The starting design is an antibody Fv modelled against a MaoC-like domain-containing protein from the bacterial candidate phyla.

Target: MFYFEDVVVGEPLETPGRTLTEADIVQYVGLTGEWEPRTTDEVAASLAETKGRVIPDLLPLCMSSGLGWRVPQPPLAVLAFMGFEWKFSLPLRIGDTIRSRSRTAAKRSMKDGGVVVEEREILNQRGEVVQSGRLTLLVAKRPRK

Starting design: VH: EVQLVESGGGLVQPGKSLKLSCEASGFTFSSKEMHWVRQAPGRGLESVAYISKSSSLIKYADAVKGRFTVSRDNAKNLLFLQMNILKSEDTAMYYCARRYGTGLYWGQGTMVTVSS VL: DIQMTQSPSSLPASLGDRVTINCQASQDNLFSVNWYQQKPGKAPKLLIYYYGFLADGVPSRFSGSGSGRDSSFTISSLESEDIGSYYCQQSSITSRTFGPGTKLEIK

Co-folded model of the target and the binder:
């Protein structure tokens, strides 16, 4: 486990890539019920501002959490997700490959753990930031012996 | 003690090339992303180039794209900036910098003057 | 694409004064804001990261605050060694943009 004391402010982490597929949209819509035409109807989406189907906005955020398990570092000992703020900058489409980069922007010790502010970016295959934000996490301290 | 020592600056004519070097010591160079930042005389700070620890991600300021190339030799603890097709507006103090938390730790700088 | 502004651009002050410098980003992109001091003829030095956290070894008379687009930097009681230029910097994993600087001078 990677505990609060092990966290280094500013140390970047980068995940492997993940290519987005039709199956990802189907699974997301099946789970959430979000039948928005921009993501499910190519004819309607082609006529919309997006000029074709896009990946559901929240799906890459969720995938970035999953990608965080695929870095060469022990899992962070997260006790709770306390909040997040997120911005959507560029659309993603089937066939795009995403990866996530993150760093701890600040940390603050508390009696029974610590608060970690993580900055996160999701990039496409061209290195463009498509989504970004902050997550506020409660992280365990190393167990006493 | 962390040290970043830039070298290779000097006076050059417009259109010519110059290669800057930065020698790092006092930390594990291969574990830190590195930056080049410049400051024209009497002016503010401007980011020039970024290079990740394995060189897998490199970014440039728009003003230098296609003309400057950043590179690193992790075995020798060296960072480089190859500057081609130099212009008078490239005249500046050039700083080598490494990540320090969410900010930067800076070297002493090396002066580049582009003039006829 | 983010522009940073600082005010004031020049700040004459007396020893012992409380000094405040403001910085604003053109958009709230959820980026970290850092503050640097550059003494005449020297390289910049990090003082403040993530709006208000002190870098190691920085005296407590320095402080910062802010969120979103807005950040401020304060010296609670100006000392002669504080003369120089002060820069805010927006810092994300993928971008670094400096403000234009504030020159702090003794009256």
């Amino acid at each position: 486990m990677f505990y609060f004391e092990d966290v280094v402010v500013g140390e970047p982490l980068e995940t492997p890539g993940r290519t987005l597929t039709e199956a990802d949209i189907v699974q997301y819509v099946g789970l959430t019920g979000e039948w928005e035409p921009r993501t499910t109807d190519e004819v309607a989406a082609s006529l919309a501002e997006t000029k074709g189907r896009v990946i559901p906005d929240l799906l890459p955020l969720c995938m970035s959490s999953g990608l965080g398990w695929r870095v060469p570092q022990p899992p962070l000992a997260v006790l709770a997700f306390m909040g997040f703020e997120w911005k959507f900058s560029l659309p993603l489409r089937i066939g795009d490959t995403i990866r996530s980069r993150s760093r701890t922007a600040a940390k603050r010790s508390m009696k029974d753990g610590g608060v970690v502010v993580e900055e996160r970016e999701i990039l496409n295959q061209r290195g463009e930031v498509v989504q970004s934000g902050r997550l506020t996490l409660l992280v365990a301290k190393r167990p006493r012996k | 003690e962390v040290q970043l020592v830039e070298s290779g600056g000097g006076l050059v004519q417009p259109g010519k090339s110059l290669k800057l070097s930065c020698e790092a010591s006092g930390f594990t160079f291969s574990s830190k992303e590195m930056h080049w930042v410049r400051q024209a005389p009497g002016r503010g700070l401007e980011s020039v180039a970024y290079i990740s620890k394995s060189s897998s991600l490199i970014k440039y300021a728009d003003a230098v794209k296609g003309r400057f190339t950043v590179s690193r030799d992790n075995a020798k603890n060296l960072l480089f900036l190859q500057m081609n097709i130099l212009k008078s507006e490239d005249t500046a103090m050039y700083y080598c910098a490494r990540r320090y938390g969410t900010g930067l730790y800076w070297g002493q700088g090396t002066m580049v003057t582009v003039s006829s | 694409d983010i522009q940073m502004t600082q005010s004031p651009s020049s700040l004459p002050a007396s020893l012992g004064d409380r000094v405040t410098i403001n910085c604003q980003a053109s958009q709230d992109n959820l980026f970290s804001v850092n503050w640097y001091q550059q003494k005449p003829g020297k390289a910049p030095k990090l003082l403040i990261y993530y709006y208000g956290f002190l870098a190691d070894g920085v005296p407590s008379r320095f402080s910062g605050s802010g969120s979103g687009r807005d950040s401020s930097f304060t010296i609670s009681s100006l000392e002669s060694e504080d003369i120089g230029s002060y820069y805010c910097q927006q810092s994300s994993i993928t971008s670094r943009t400096f403000g234009p600087g504030t020159k702090l001078e003794i009256k």

H: and L: mark heavy- and light-chain residues, numbered sequentially along each chain; unprefixed residues belong to the target. The light-chain loops lie across strands bearing Arg103, Glu119 and Arg134, while the heavy chain meets the loop from Val9 to Pro12. All structures and binding outcomes here are computed, with no measurements behind them.

In CDR-L1, L:Ser32 hydrogen-bonds to Glu119 through both backbone and side chain. Before L:S32Y goes on an order sheet, does it hurt binding?

Prediction: Yes, badly. No reliable pose emerges, suggesting that a ring cannot fit where the small hydroxyl meets Glu119.

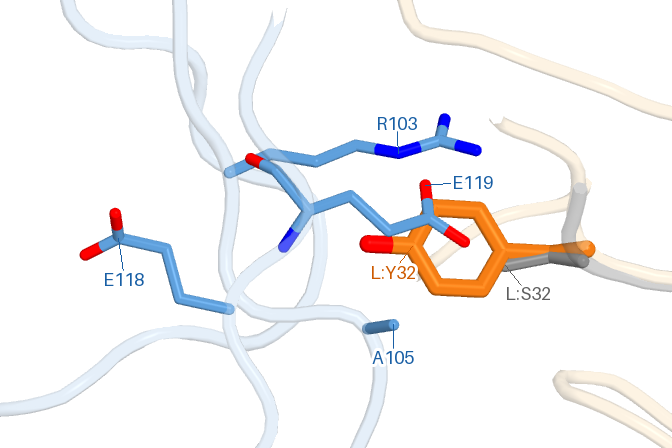
L:S32Y overlaid on the earlier pose near Arg103 and Glu119, with the old side chain gray, the new one orange and target residues blue. In every panel, a dashed line is a polar contact in that particular model; the text goes by what most predictions agree on, which may be fewer bonds.

H:Glu33, in CDR-H1, rests against Pro12. Is H:E33D an upgrade?

Prediction: No, a downgrade. The model cannot place this variant with confidence. Aspartate keeps the charge but is a carbon shorter, which may cost it the proline contact.

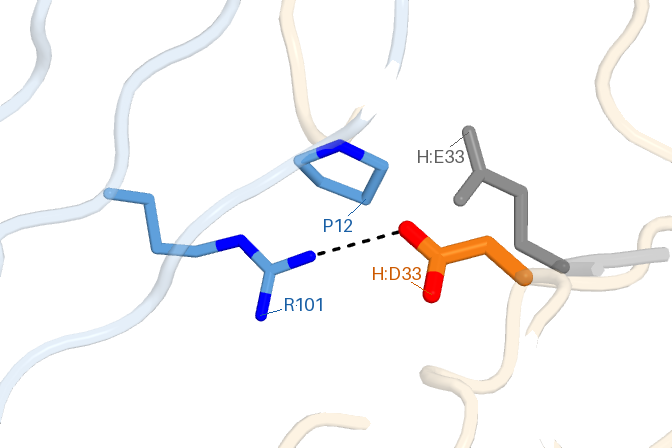
H:E33D beside Pro12 and Arg101.

L:Tyr50, in CDR-L2, covers Ala105, Ala106 and Val117. Is L:Y50I affinity-enhancing, affinity-reducing or affinity-neutral?

Prediction: Strongly affinity-reducing, with no dependable pose. Isoleucine is hydrophobic, but its branched shape probably cannot cover this patch as a flat ring does.

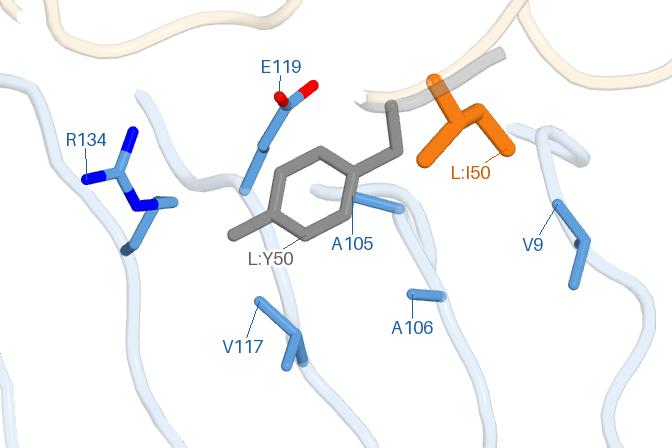
L:Y50I near Ala105, Ala106 and Val117.

H:Gly101, in CDR-H3, only grazes Val9 and Gly10. True or false: H:G101I binds less tightly than the baseline.

Prediction: False; it binds more tightly and becomes the baseline. Isoleucine settles against Val9, plausibly burying hydrophobic surface that glycine leaves open. Elsewhere, H:Lys59 gains a hydrogen bond to the Gly127 backbone, and L:Leu30 reaches Gly133.

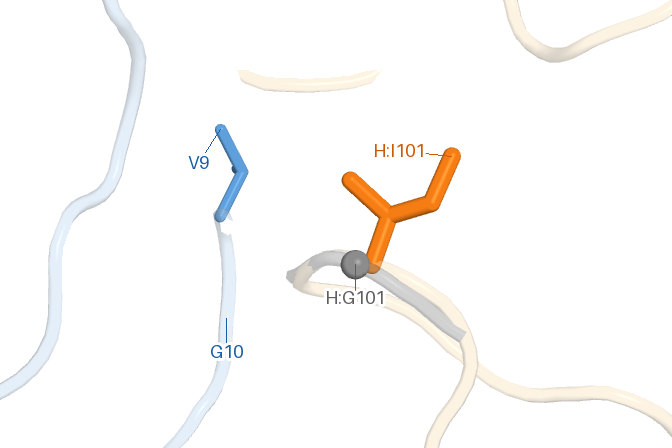
H:G101I beside Val9 and Gly10.

L:Ser92, in CDR-L3, hydrogen-bonds to Glu121 and, through its own backbone, to Arg103. Which direction does binding move with L:S92Y?

Prediction: Sharply downward. The model finds no convincing pose, perhaps because the loop runs too close to the target to admit tyrosine.

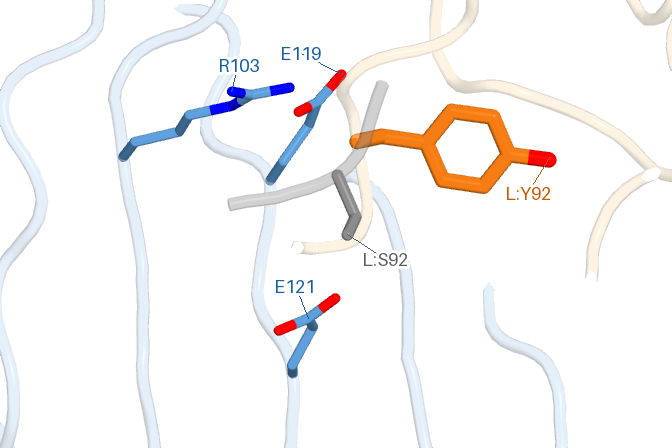
L:S92Y overlaid on the earlier pose near Arg103, Glu119 and Glu121.

L:Phe31, in CDR-L1, touches Ser132 and makes a backbone hydrogen bond to Arg134, while L:Ser92 still links Arg103 and Glu121. What would you expect from L:F31S/L:S92G?

Prediction: Probably stronger binding, and both mutations are carried forward. The two positions keep their backbone bonds but give up Ser132 and Glu121. Hydrogen bonds from L:Leu30 to Arg134 and from the L:Ser91 side chain to Arg103 also go. These losses do not explain the gain; smaller residues may let the loops settle better, but neither mutation can be credited alone.

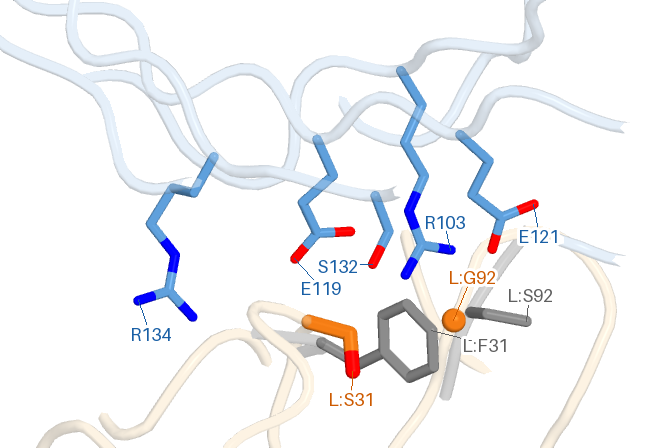
L:F31S/L:S92G near Arg103, Glu121, Ser132 and Arg134.

H:Glu33 still lies against Pro12, and the backbone of L:Ser91, in CDR-L3, bonds to Arg103. Would H:E33W/L:S91K hurt binding?

Prediction: Yes, severely, leaving no trustworthy pose. Tryptophan may crowd Pro12, and lysine brings positive charge near Arg103. Either or both could be responsible.

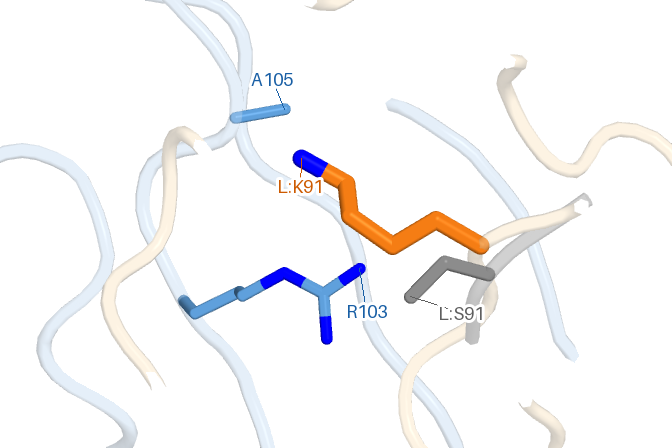
L:S91K near Arg103 and Ala105.

L:Tyr50 covers Ala105, Ala106 and Val117, and L:Ser91 holds its backbone bond to Arg103. Is L:Y50G/L:S91W an upgrade?

Prediction: No, a steep downgrade, with no reliable placement. Stripping one ring probably uncovers the hydrophobic patch, while adding another may obstruct Arg103. The effects cannot be separated.

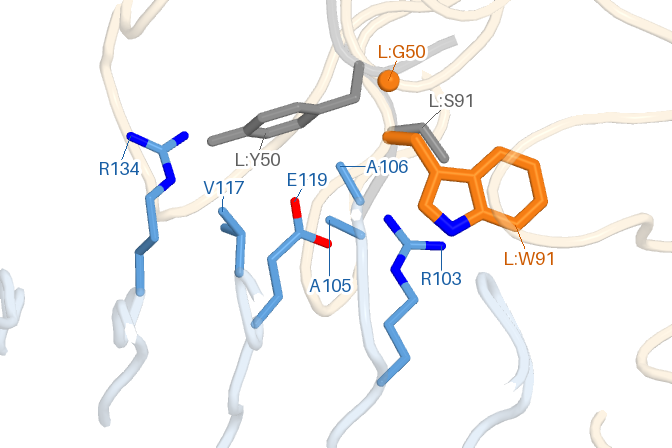
L:Y50G/L:S91W overlaid on the earlier pose near Arg103, Ala105, Ala106 and Val117.

L:Gly92 meets Arg103 through a backbone hydrogen bond. How would you categorise L:G92L: enhancing, reducing or neutral?

Prediction: Heavily affinity-reducing, and the pose becomes uncertain. Serine and glycine are accommodated here while tyrosine and leucine are not, which points to a size limit.

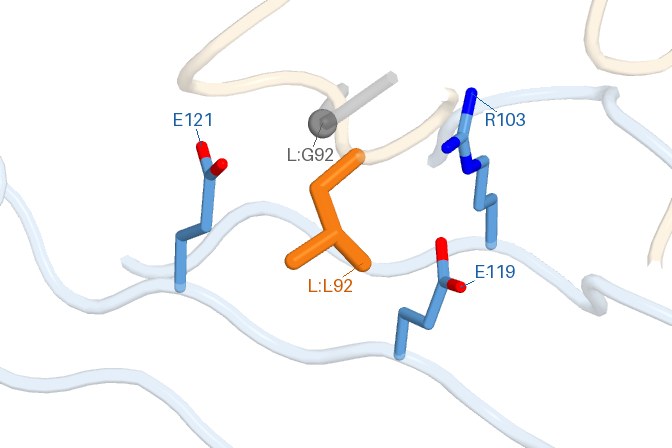
L:G92L overlaid on the earlier pose near Arg103, Glu119 and Glu121.

H:Glu33 keeps its Pro12 contact in the current baseline. True or false: H:E33D weakens binding in this setting.

Prediction: False; binding is roughly equal, and glutamate stays. Aspartate leaves Pro12 but forms a salt bridge with Arg101, which may offset the loss.

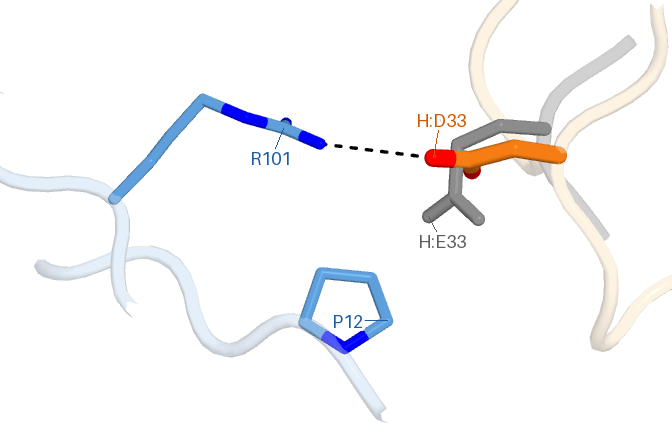
H:E33D with Pro12 and Arg101.

H:Thr102, in CDR-H3, sits against Arg103 and Ala105. Which way does binding move with H:T102N?

Prediction: Nowhere; it stays about flat, and the baseline is unchanged. Asparagine keeps those contacts and hydrogen-bonds to the Ala105 backbone. H:Tyr50 gains a bond to Arg101, L:Ile93 touches Arg120, and L:Thr94 touches Arg101. New hydrogen bonds may do little more than replace those made with water.

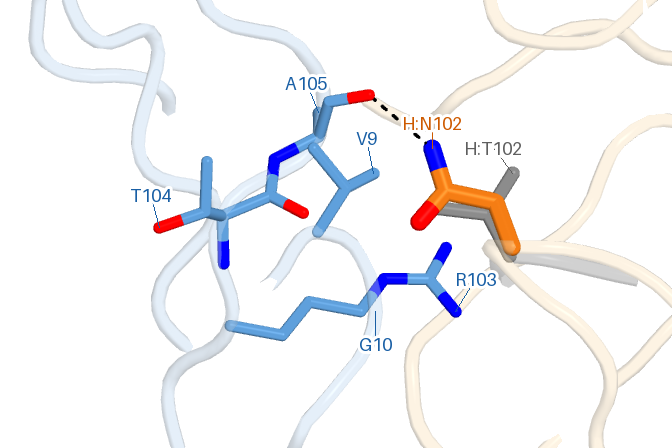
H:T102N near Arg103, Thr104 and Ala105.

H:Arg99, in CDR-H3, lies along Gly10, Glu11 and Pro12, hydrogen-bonding to the Gly10 backbone and forming a salt bridge with Glu11. What should we expect from H:R99G?

Prediction: Likely stronger binding, making this the new baseline. Glycine has no lasting target contact, but H:Ser56 now bonds to Glu14, and L:Ile93 extends onto Glu119 and Arg120. Removing the long arginine may let the Fv seat better overall, outweighing the lost salt bridge.

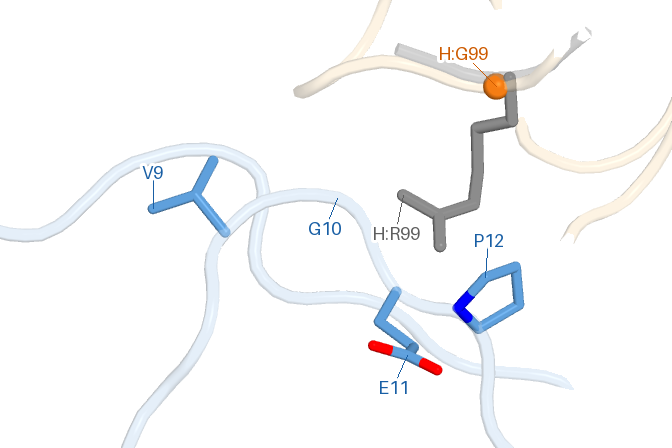
H:R99G beside Gly10, Glu11 and Pro12.

H:Glu33 now both touches Pro12 and forms a salt bridge with Arg101. Before anyone orders H:E33D on this baseline, does it hurt binding?

Prediction: Yes, considerably. Aspartate keeps the salt bridge but loses Pro12, and the backbone bonds from L:Ile93 and L:Thr94 to Glu121 disappear. Glutamate already reaches Arg101 here, so shortening it seems to offer nothing in return. The same mutation can fare differently as its surroundings change.

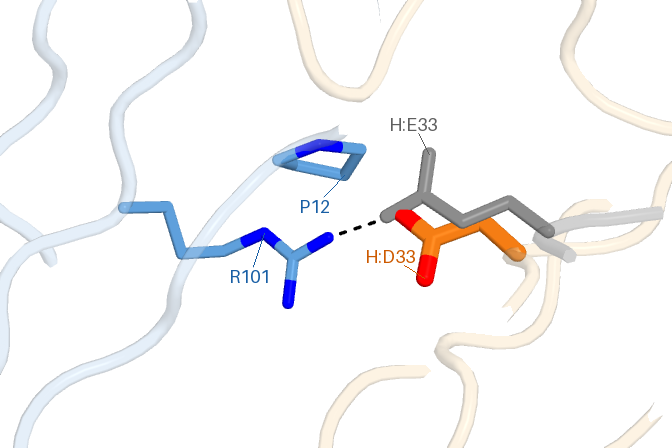
H:E33D shown with Pro12 and Arg101.

H:Ile101 rests on Val9. Is the reversion H:I101G an upgrade?

Prediction: No, a major downgrade. Glycine again only brushes Val9 and Gly10. Results in both directions now support the value of hydrophobic contact here.

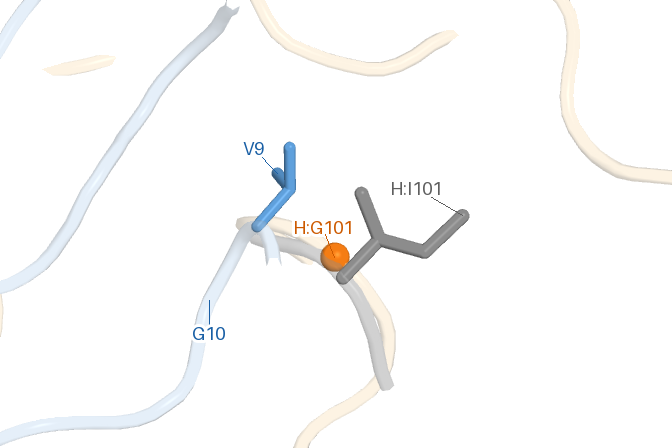
H:I101G next to Val9 and Gly10.

Besides covering Ala105, Ala106 and Val117, L:Tyr50 now lies against Arg134 and hydrogen-bonds to it. Is L:Y50I enhancing, reducing or neutral on this baseline?

Prediction: Strongly affinity-reducing, again without a credible pose. Isoleucine lacks both the broad ring and the hydroxyl that appear to suit this site.

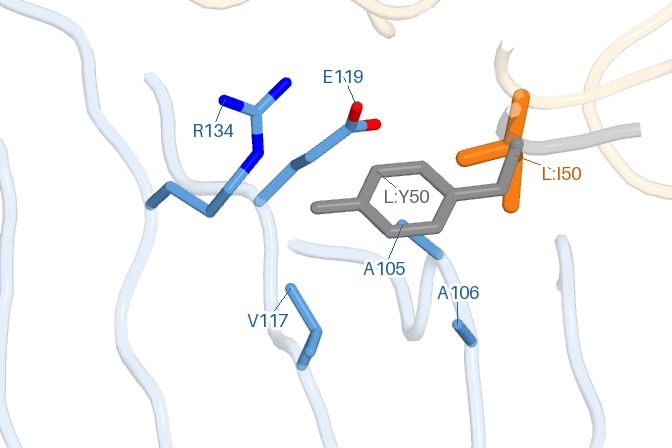
L:Y50I near Ala105, Ala106, Val117 and Arg134.

L:Ile93, in CDR-L3, spans Arg101 to Arg103 and Glu119 to Glu121, with a backbone bond to Glu121. True or false: L:I93L binds less tightly than the baseline.

Prediction: False; the two are about level, and isoleucine stays. Leucine covers the same residues, although the backbone bond goes. So do the hydrogen bonds from H:Ser56 to Glu14 and the L:Ser32 side chain to Glu119, and the H:Leu57 contact with Leu123. Similar hydrophobic coverage seems to matter more than those details.

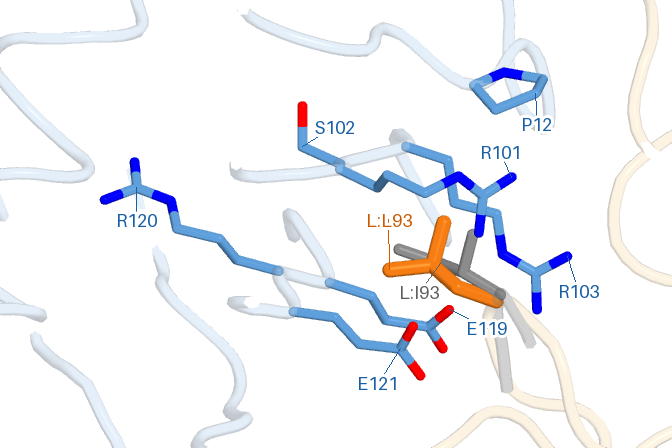
L:I93L over Arg101, Arg103, Glu119 and Glu121.

L:Tyr50 still bridges Ala105, Ala106, Val117 and Arg134. Which direction does binding move with L:Y50N?

Prediction: Far downward. Asparagine touches Ala105 and hydrogen-bonds to its backbone and to Arg134, but no longer packs against Ala106, Val117 or Arg134. L:Tyr49 also loses Val9. New backbone bonds from L:Asn29 to Ser132 and L:Leu30 to Arg134 do not compensate, suggesting that the ring's coverage is what counts.

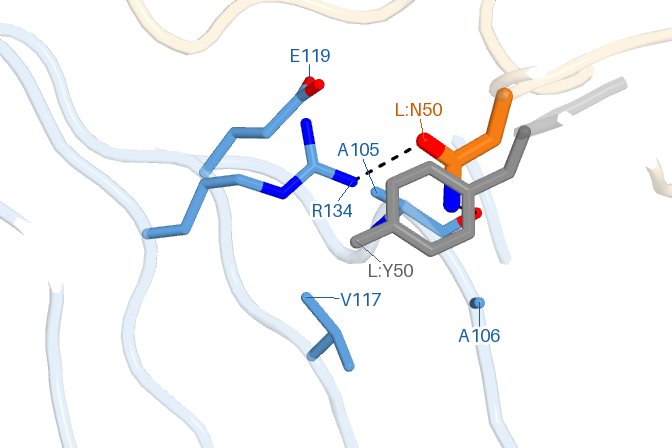
L:Y50N near Ala105, Ala106, Val117 and Arg134.

The best design overall carries H:R99G/H:G101I/L:F31S/L:S92G. It is predicted to bind far better than the start, with moderate confidence in the modelled interface.

Final design: VH: EVQLVESGGGLVQPGKSLKLSCEASGFTFSSKEMHWVRQAPGRGLESVAYISKSSSLIKYADAVKGRFTVSRDNAKNLLFLQMNILKSEDTAMYYCARGYITGLYWGQGTMVTVSS VL: DIQMTQSPSSLPASLGDRVTINCQASQDNLSSVNWYQQKPGKAPKLLIYYYGFLADGVPSRFSGSGSGRDSSFTISSLESEDIGSYYCQQSGITSRTFGPGTKLEIK

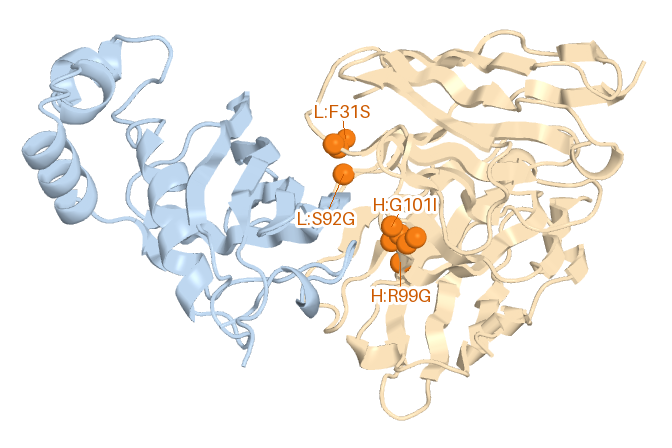
The final complex, with the target pale blue, the binder pale orange and side chains that differ from the start as orange spheres.

Against this target, the predictions favor hydrophobic coverage in a few places: tyrosine at L:50 over Ala105, Ala106, Val117 and Arg134, isoleucine at H:101 against Val9, and isoleucine or leucine at L:93 across the strands bearing Arg103 and Glu121. Glutamate is the safer acid at H:33, where it can reach both Pro12 and Arg101, while H:102 accepts threonine or asparagine.

Where the light-chain backbone bonds directly to the target, the predictions favor small residues: serine at L:32 facing Glu119, and serine at L:31 together with glycine at L:92. Serine is also the cautious choice at L:91, though its replacements appear only in paired mutations. At H:99, glycine is preferred to arginine despite the lost salt bridge. Avoid bulk at L:32 and L:92, and avoid trading away the L:50 ring or the Val9 contact, since extra polar contacts alone do not reliably improve predicted binding.